# Substitutions in a minibinder for phosphoribosylglycinamide formyltransferase

The starting design is a 68-residue helical minibinder that rests its first and third helices and two loops against phosphoribosylglycinamide formyltransferase from a Planctomycetota bacterium. All structures here are computer models, and the binding effects are predicted from them rather than measured.

Target sequence: MSARLGILLSGSGSTYANLVDAIAAGRLPAQIAVVVASKADVGGVERARAYGHPLVVASDAAAVSTALLDHHCEVVAMCGWLKFYDPPAALRGRVVNIHPSLLPDFGGKGMYGIHVHRAVIAAGARESGCTAHLVTGDYDSGPHLGQQRVPVLPDDTPERLQARVQDAERALYPEVLGRLIASLS

Starting design: SKEEMLLVARGIALLNEVFGPRVPNDEASRRRAASLLRAAFPEISDKLIEFTINVWFDSDYTGDPFDQ

The two are predicted to dock like this:
């Protein structure tokens, strides 16, 4: 059983590319139904064109929801989506985000990208990681679907920590999405 | 520096505590945020205040005062 997966992205699309790899490897029983990019001039758009996936550029919540529903998405993965999104009732329980921290720590508005890893290092934390969660219309507050921990090393830069967290995200996100897809059948 | 990164992180946490996530991204709200940050963190520079506000209000802000 293959679920129709919507992708939301605002940047390079590295997380999107990882999910495509997982699908090709048979690790994620999905097909990409549509990619929604918040801007036209980002690497994720180039990836969508190269893969041949349907692509919509939209940034407001109503337009995003219309694109997802018009393409019959059953599950939606945020892949570096930086805009606020409150899913409509039809997509409740079907929209997943992955956040590059051990939520609830280092979450909320303003905690995105490198800013998370800077905050973790500045706080002197010995551990970080990533959290996959349902999107419920509040920043980073939906039910957790999975979490993976990584060490913070004494000489880490924000960029080195970010790379380590991204490796953990690459393992966690396909696993979580696969479990969600299985639960909907 | 670590100290400056910590001020930014603490500033973001303070804005989340005081403002709702739906506060309008307008000049009045930004001025209120700047006043709050300046009052709470007397050592914070105007450059870091502006950075913190931009990060918090603009979800895709890419400016980087720490990039050497």
């Amino acid at each position: 059983m293959s679920a129709r997966l919507g992708i939301l992205l605002s940047g390079s699309g590295s997380t999107y590319a990882n999910l495509v790899d997982a699908i090709a490897a048979g690790r994620l029983p999905a097909q990409i139904a549509v990619v929604v990019a918040s801007k036209a001039d980002v690497g994720g758009v180039e990836r969508a064109r190269a893969y041949g996936h349907p692509l919509v550029v939209a940034s407001d919540a109503a337009a995003v929801s219309t694109a997802l529903l018009d393409h019959h998405c059953e599950v939606v993965a945020m892949c570096g989506w930086l805009k606020f999104y409150d899913p409509p009732a039809a997509l409740r329980g079907r929209v997943v985000n992955i956040h590059p921290s051990l939520l609830p720590d280092f979450g909320g508005k303003g905690m995105y990208g490198i800013h998370v890893h800077r905050a973790v290092i500045a706080a002197g934390a010995r551990e970080s990681g990533c959290t996959a969660h349902l999107v419920t219309g509040d920043y980073d507050s939906g039910p957790h679907l999975g979490q993976q921990r990584v060490p913070v090393l004494p000489d880490d830069t924000p960029e080195r920590l970010q790379a380590r967290v991204q490796d953990a995200e690459r393992a966690l996100y396909p696993e979580v999405l696969g479990r969600l897809i299985a639960s909907l059948s | 520096s670590k100290e400056e990164m910590l001020l930014v992180a603490r500033g973001i946490a303070l804005l989340n505590e005081v403002f709702g996530p739906r506060v309008p991204n307008d000049e009045a709200s930004r001025r209120r945020a700047a006043s709050l940050l300046r009052a709470a963190f007397p050592e914070i520079s105007d450059k870091l205040i502006e950075f913190t506000i931009n990060v918090w209000f603009d979800s895709d802000y890419t400016g980087d005062p720490f990039d050497q």

Along binder helix 1, Met5, Leu6 and Ala9 meet target Arg118, Ala122 and Ala119, while Ile12 and Asn16 reach the target's Lys109–Tyr112 loop. Binder Phe51, on helix 3, lies against target His115. Binder Val55, Trp56, Asp58 and Tyr61 add backbone hydrogen bonds to the same target loop.

## Phe19 to Leu, Thr62 to Glu

With phenylalanine 19 to leucine and threonine 62 to glutamate, predicted binding is far stronger than in the starting design. Neither position has a steady target contact before or after. Binder Pro21 newly touches target Lys109, but the contacts do not readily explain so large a gain. Both substitutions carry forward as the current lead.

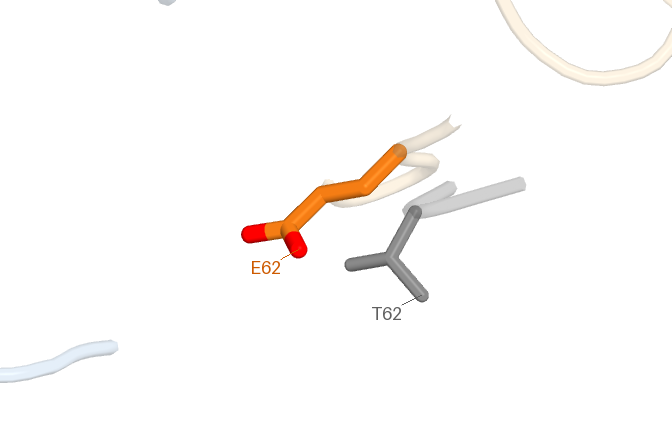
Threonine 62 to glutamate, with the old side chain gray and the new one orange; target residues, blue in close-ups, are too distant to appear here. In every panel, a dashed line is a polar contact in that particular model; the text counts only contacts that most of the models share.

## Asn16 to Gly, Phe66 to Leu

Where asparagine 16 goes to glycine and phenylalanine 66 to leucine, predicted affinity falls steeply. Glycine loses the hydrogen bond to the target's Lys109 backbone, and leucine loses the ring's contact with target Arg118. Either could be responsible.

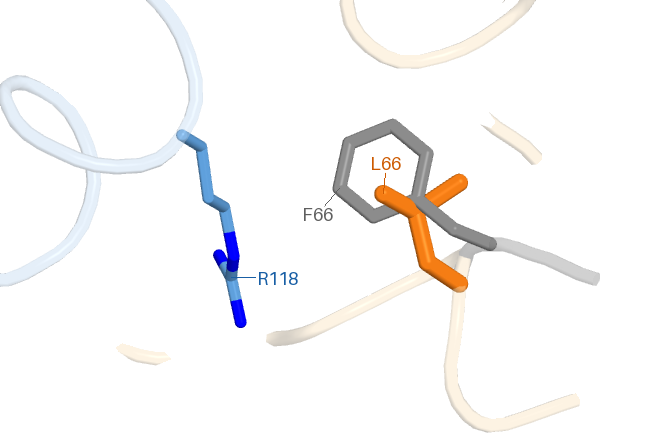
Phenylalanine 66 to leucine, with target Arg118.

## Arg22 to Pro, Val55 to Ile

The candidate with arginine 22 to proline and valine 55 to isoleucine is predicted to engage the target far less strongly than the current lead. Proline gives up only glancing contacts with target Phe84 and Asp138, and isoleucine keeps valine's partners. The contacts explain little; backbone strain or crowding is possible.

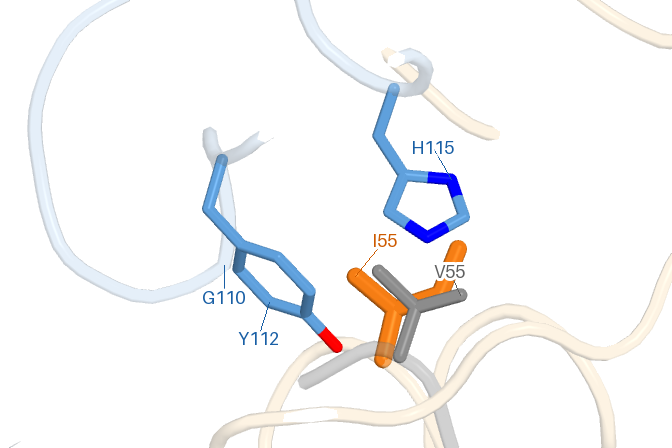
Valine 55 to isoleucine, with target Gly110, Tyr112 and His115.

## Met5 to Gln, Lys47 to Glu

Should methionine 5 to glutamine and lysine 47 to glutamate be adopted, the target is expected to be held more weakly. Glutamine still lies against target Arg118, and position 47 stays off the interface. The binder shifts, however, and its Trp56 and Asp58 lose their backbone hydrogen bonds to the target loop.

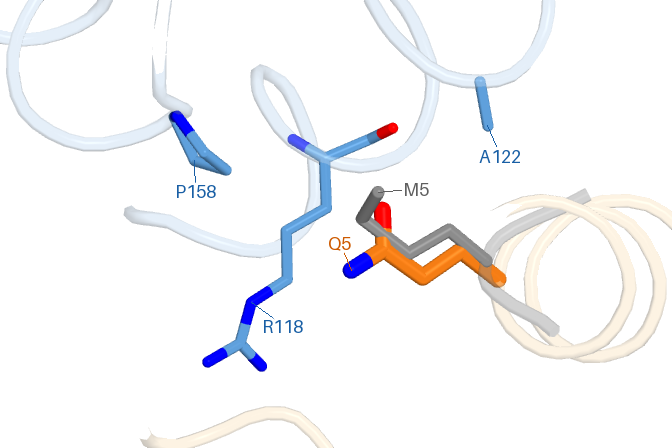
Methionine 5 to glutamine, with target Arg118, Ala122 and Pro158.

## Asn16 to Glu, Asp64 to Glu

Asparagine 16 to glutamate with aspartate 64 to glutamate is one to drop: it is predicted to bind far worse. Binder Glu64 turns a faint contact with target Arg118 into a salt bridge, but Glu16 loses the hydrogen bond to target Lys109. As glycine also loses it, asparagine's short, neutral amide may be what fits.

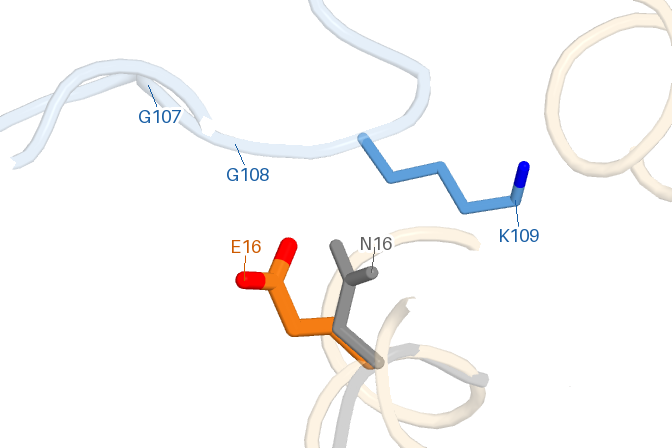
Asparagine 16 to glutamate, with target Gly107, Gly108 and Lys109.

## Phe51 to Gln, Phe66 to Gln

When phenylalanines 51 and 66 both change to glutamine, the modelled complex is far weaker. Their respective contacts with target His115 and Arg118 vanish, the binder moves, and backbone hydrogen bonds to the target loop break. Flexible polar side chains seem poor replacements for broad rings.

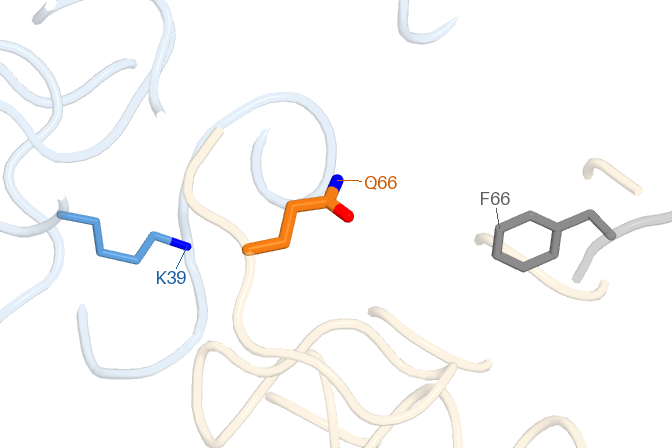
Phenylalanine 66 to glutamine, with target Lys39 and the old binder laid onto the new pose.

## Phe51 to His, Gly63 to Ala

With phenylalanine 51 to histidine and glycine 63 to alanine, computed binding is much weaker than in the current lead. The smaller, more polar ring loses target His115, and alanine loses the backbone hydrogen bond that glycine makes to target Arg118. The binder also shifts.

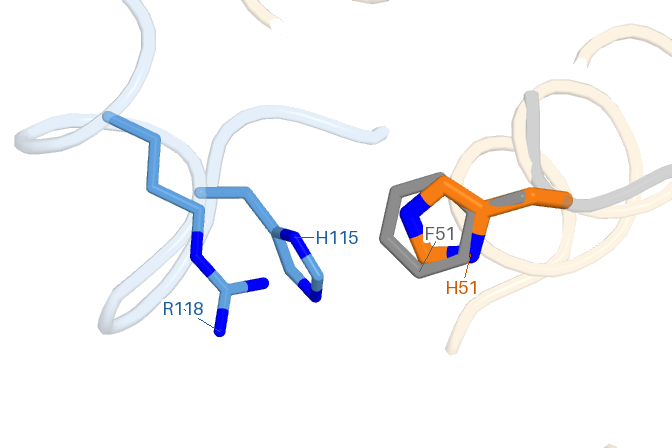
Phenylalanine 51 to histidine, with target His115 and Arg118.

## Asp58 to Tyr, Tyr61 to Lys

Where aspartate 58 goes to tyrosine and tyrosine 61 to lysine, predicted affinity drops sharply. The new tyrosine lies against target Leu82 and Tyr112, but both positions lose their backbone hydrogen bonds. The binder moves, parting its Asp60 from target Lys39. The original side chains may help shape this binder loop.

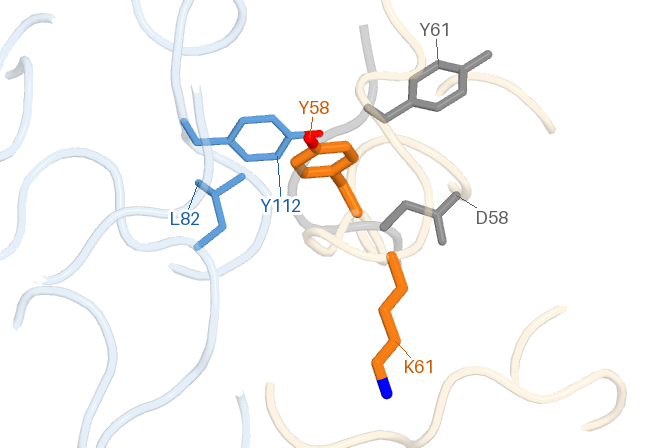
Aspartate 58 to tyrosine and tyrosine 61 to lysine, with target Leu82 and Tyr112.

## Lys2 to Glu, Ser59 to Asn

The candidate with lysine 2 to glutamate and serine 59 to asparagine is predicted to engage the target far less strongly. In the current lead, the lysine grazes target Ile121 and Ala122, and the serine hydrogen-bonds to the target's Leu82 backbone. The candidate cannot be placed reliably, so the cause stays open.

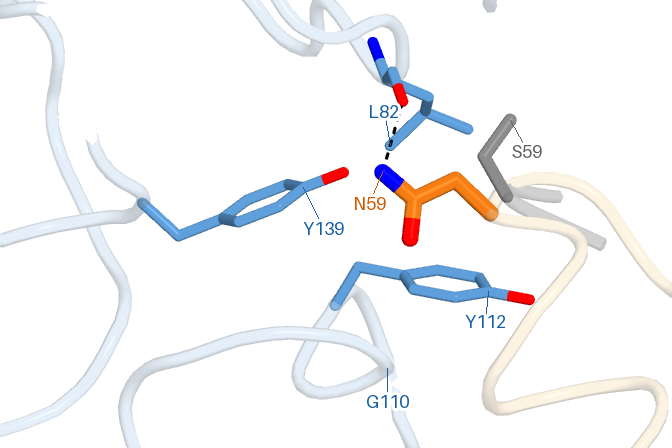
Serine 59 to asparagine, with target Leu82, Gly110, Tyr112 and Tyr139.

## Leu6 to Met, Val55 to Phe

Should leucine 6 to methionine and valine 55 to phenylalanine be adopted, a far weaker hold is expected. In the current lead, the leucine meets target Ala122, and the valine nestles among target Gly110, Tyr112 and His115. A ring may overfill that space, though no trustworthy pose is available to show it.

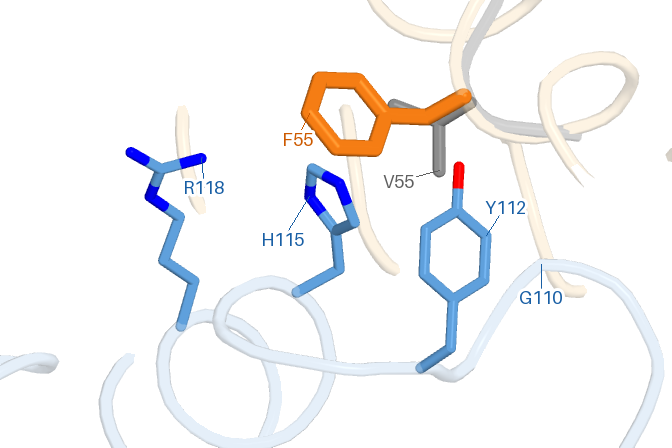
Valine 55 to phenylalanine, laid onto the earlier pose, with target Gly110, Tyr112, His115 and Arg118.

## Pro21 to Val, Gly63 to Glu

Proline 21 to valine with glycine 63 to glutamate is set aside: predicted binding is far worse. Valine keeps target Lys109 and also reaches Tyr139, but glutamate loses glycine's bond to target Arg118, and the pose changes. Either substitution could reshape its loop.

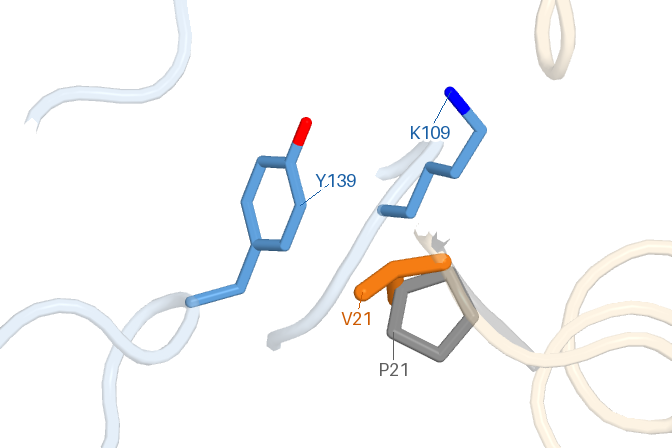
Proline 21 to valine, with target Lys109 and Tyr139.

## Ile49 to Val, Ser59 to Pro

When isoleucine 49 to valine and serine 59 to proline are introduced, the modelled complex is weaker. Position 49 has no steady target contact either way. Proline still touches target Leu82 but cannot donate serine's hydrogen bond. Nearby backbone bonds to target Lys109 and Tyr112 also break, suggesting a distorted binder loop.

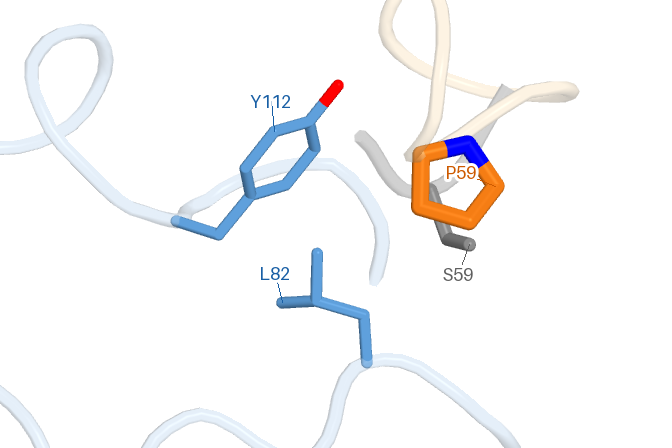
Serine 59 to proline, with target Leu82 and Tyr112.

## Thr52 to Ile, Gly63 to Asp

With threonine 52 to isoleucine and glycine 63 to aspartate, predicted binding is far weaker than in the current lead. Position 52 stays off the interface. Aspartate, like alanine and glutamate, loses the bond to target Arg118, which may need a backbone shape that glycine adopts most easily.

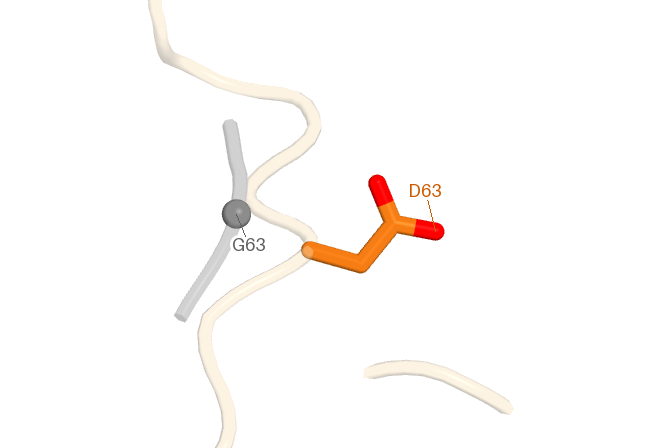
Glycine 63 to aspartate, with the old binder laid onto the new pose and no target residue close enough to draw.

## Ile12 to Ala, Val55 to Ala

Where isoleucine 12 and valine 55 both go to alanine, computed affinity plunges. The original branched side chains cover target Gly110, Met111, Tyr112 and His115 between them. Trimming both probably removes central packing, although the candidate's placement is uncertain.

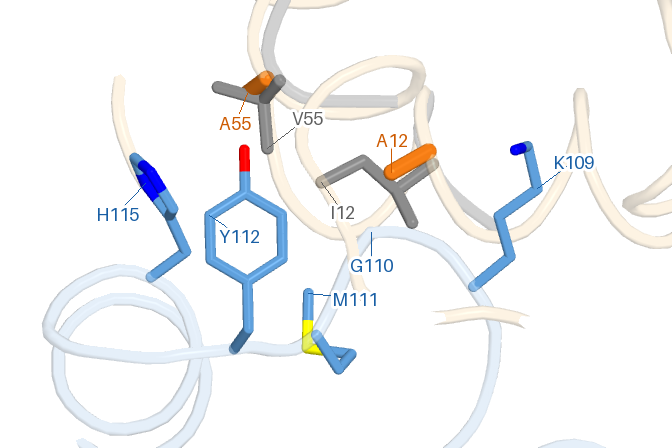
Isoleucine 12 and valine 55 to alanine, laid onto the earlier pose, with target Lys109–Tyr112 and His115.

## Phe51 to Lys, Asp60 to Ile

The candidate with phenylalanine 51 to lysine and aspartate 60 to isoleucine is predicted to engage the target much less strongly. It yields no dependable pose. Removing the ring beside target His115 and removing the charge paired with target Lys39 are both plausible causes.

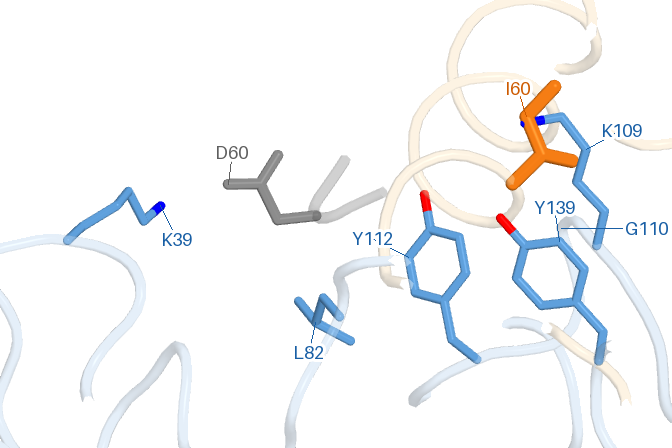
Aspartate 60 to isoleucine, laid onto the earlier pose, with target residues including Lys39, Leu82 and Tyr112.

## Leu37 to Ile, Ser59 to Glu

Leucine 37 to isoleucine with serine 59 to glutamate is a keeper: it is predicted to bind better. Position 37, in helix 2, has no steady target contact before or after. Glutamate gives up serine's hydrogen bond but stays against target Leu82 and reaches target Lys83 to form a salt bridge. That charge pair is the likelier cause, though neither substitution is tested alone. Both join the current lead.

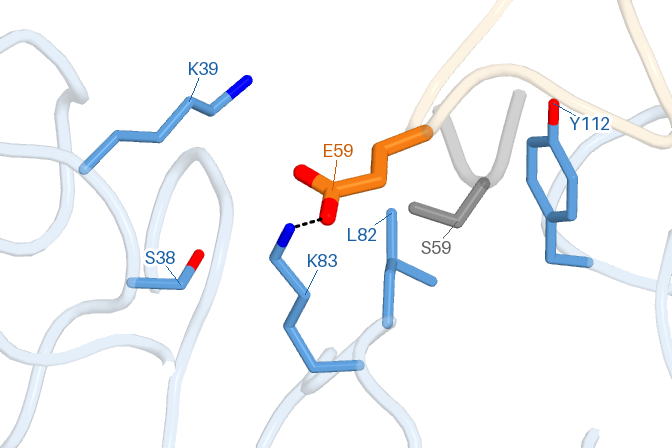
Serine 59 to glutamate, with target residues including Lys39, Leu82 and Lys83.

## Ile12 to Val, Gly63 to Asp

Should isoleucine 12 to valine and glycine 63 to aspartate be adopted, the target is expected to be held far more weakly. Valine retains target Gly110 and Met111, while aspartate again loses the backbone bond to target Arg118. A salt bridge from binder Asp64 to that arginine apparently does not compensate.

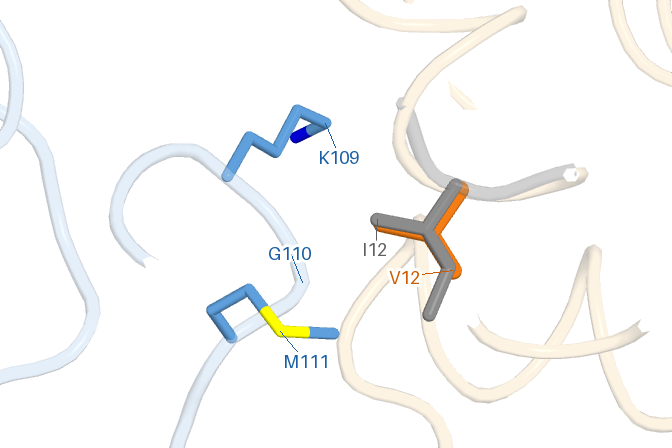
Isoleucine 12 to valine, with target Lys109, Gly110 and Met111.

## Phe51 to Tyr, Trp56 to Tyr

When phenylalanine 51 and tryptophan 56 both change to tyrosine, the modelled complex is far weaker. Binder Tyr56 keeps tryptophan's contacts with target Lys109, and binder Tyr51 adds hydrogen bonds to target His115 and Arg118. Binder Gly63, however, loses its bond to that arginine, perhaps through competition from the new hydroxyl.

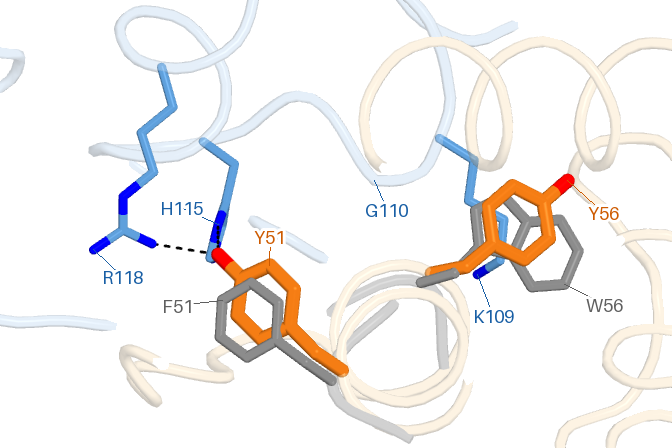
Phenylalanine 51 and tryptophan 56 to tyrosine, with target Lys109, Gly110, His115 and Arg118.

## What this target wants from a binder

The best design combines phenylalanine 19 to leucine, leucine 37 to isoleucine, serine 59 to glutamate and threonine 62 to glutamate. It is predicted to bind far better than the start, through a confidently modelled interface.

Final design: SKEEMLLVARGIALLNEVLGPRVPNDEASRRRAASLIRAAFPEISDKLIEFTINVWFDEDYEGDPFDQ

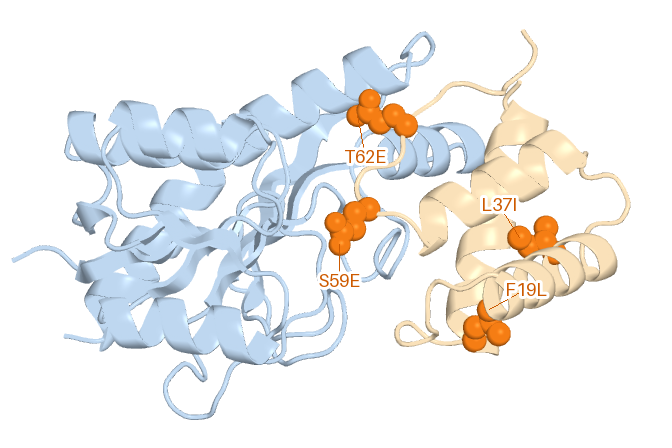
The final complex, with the target pale blue, the binder pale orange and side chains that differ from the start as orange spheres.

Because substitutions come in pairs, preferences at single positions are inferences. The predictions favor gripping the target's Lys109–Tyr112 loop with branched hydrophobic side chains at binder Ile12 and Val55, an amide at Asn16, and backbone hydrogen bonds from Val55, Trp56, Asp58 and Tyr61. They favor phenylalanines at binder 51 and 66 against target His115 and Arg118, glycine at binder 63, and glutamate at binder 59 facing target Lys83. Binder Leu19 and Glu62 are worth keeping together, although neither makes a steady contact.

The predictions disfavor polar groups at binder position 51, resizing Val55, replacing Gly63, and proline at 59. An added salt bridge or hydrogen bond offers no assurance of better predicted binding when existing backbone bonds are lost.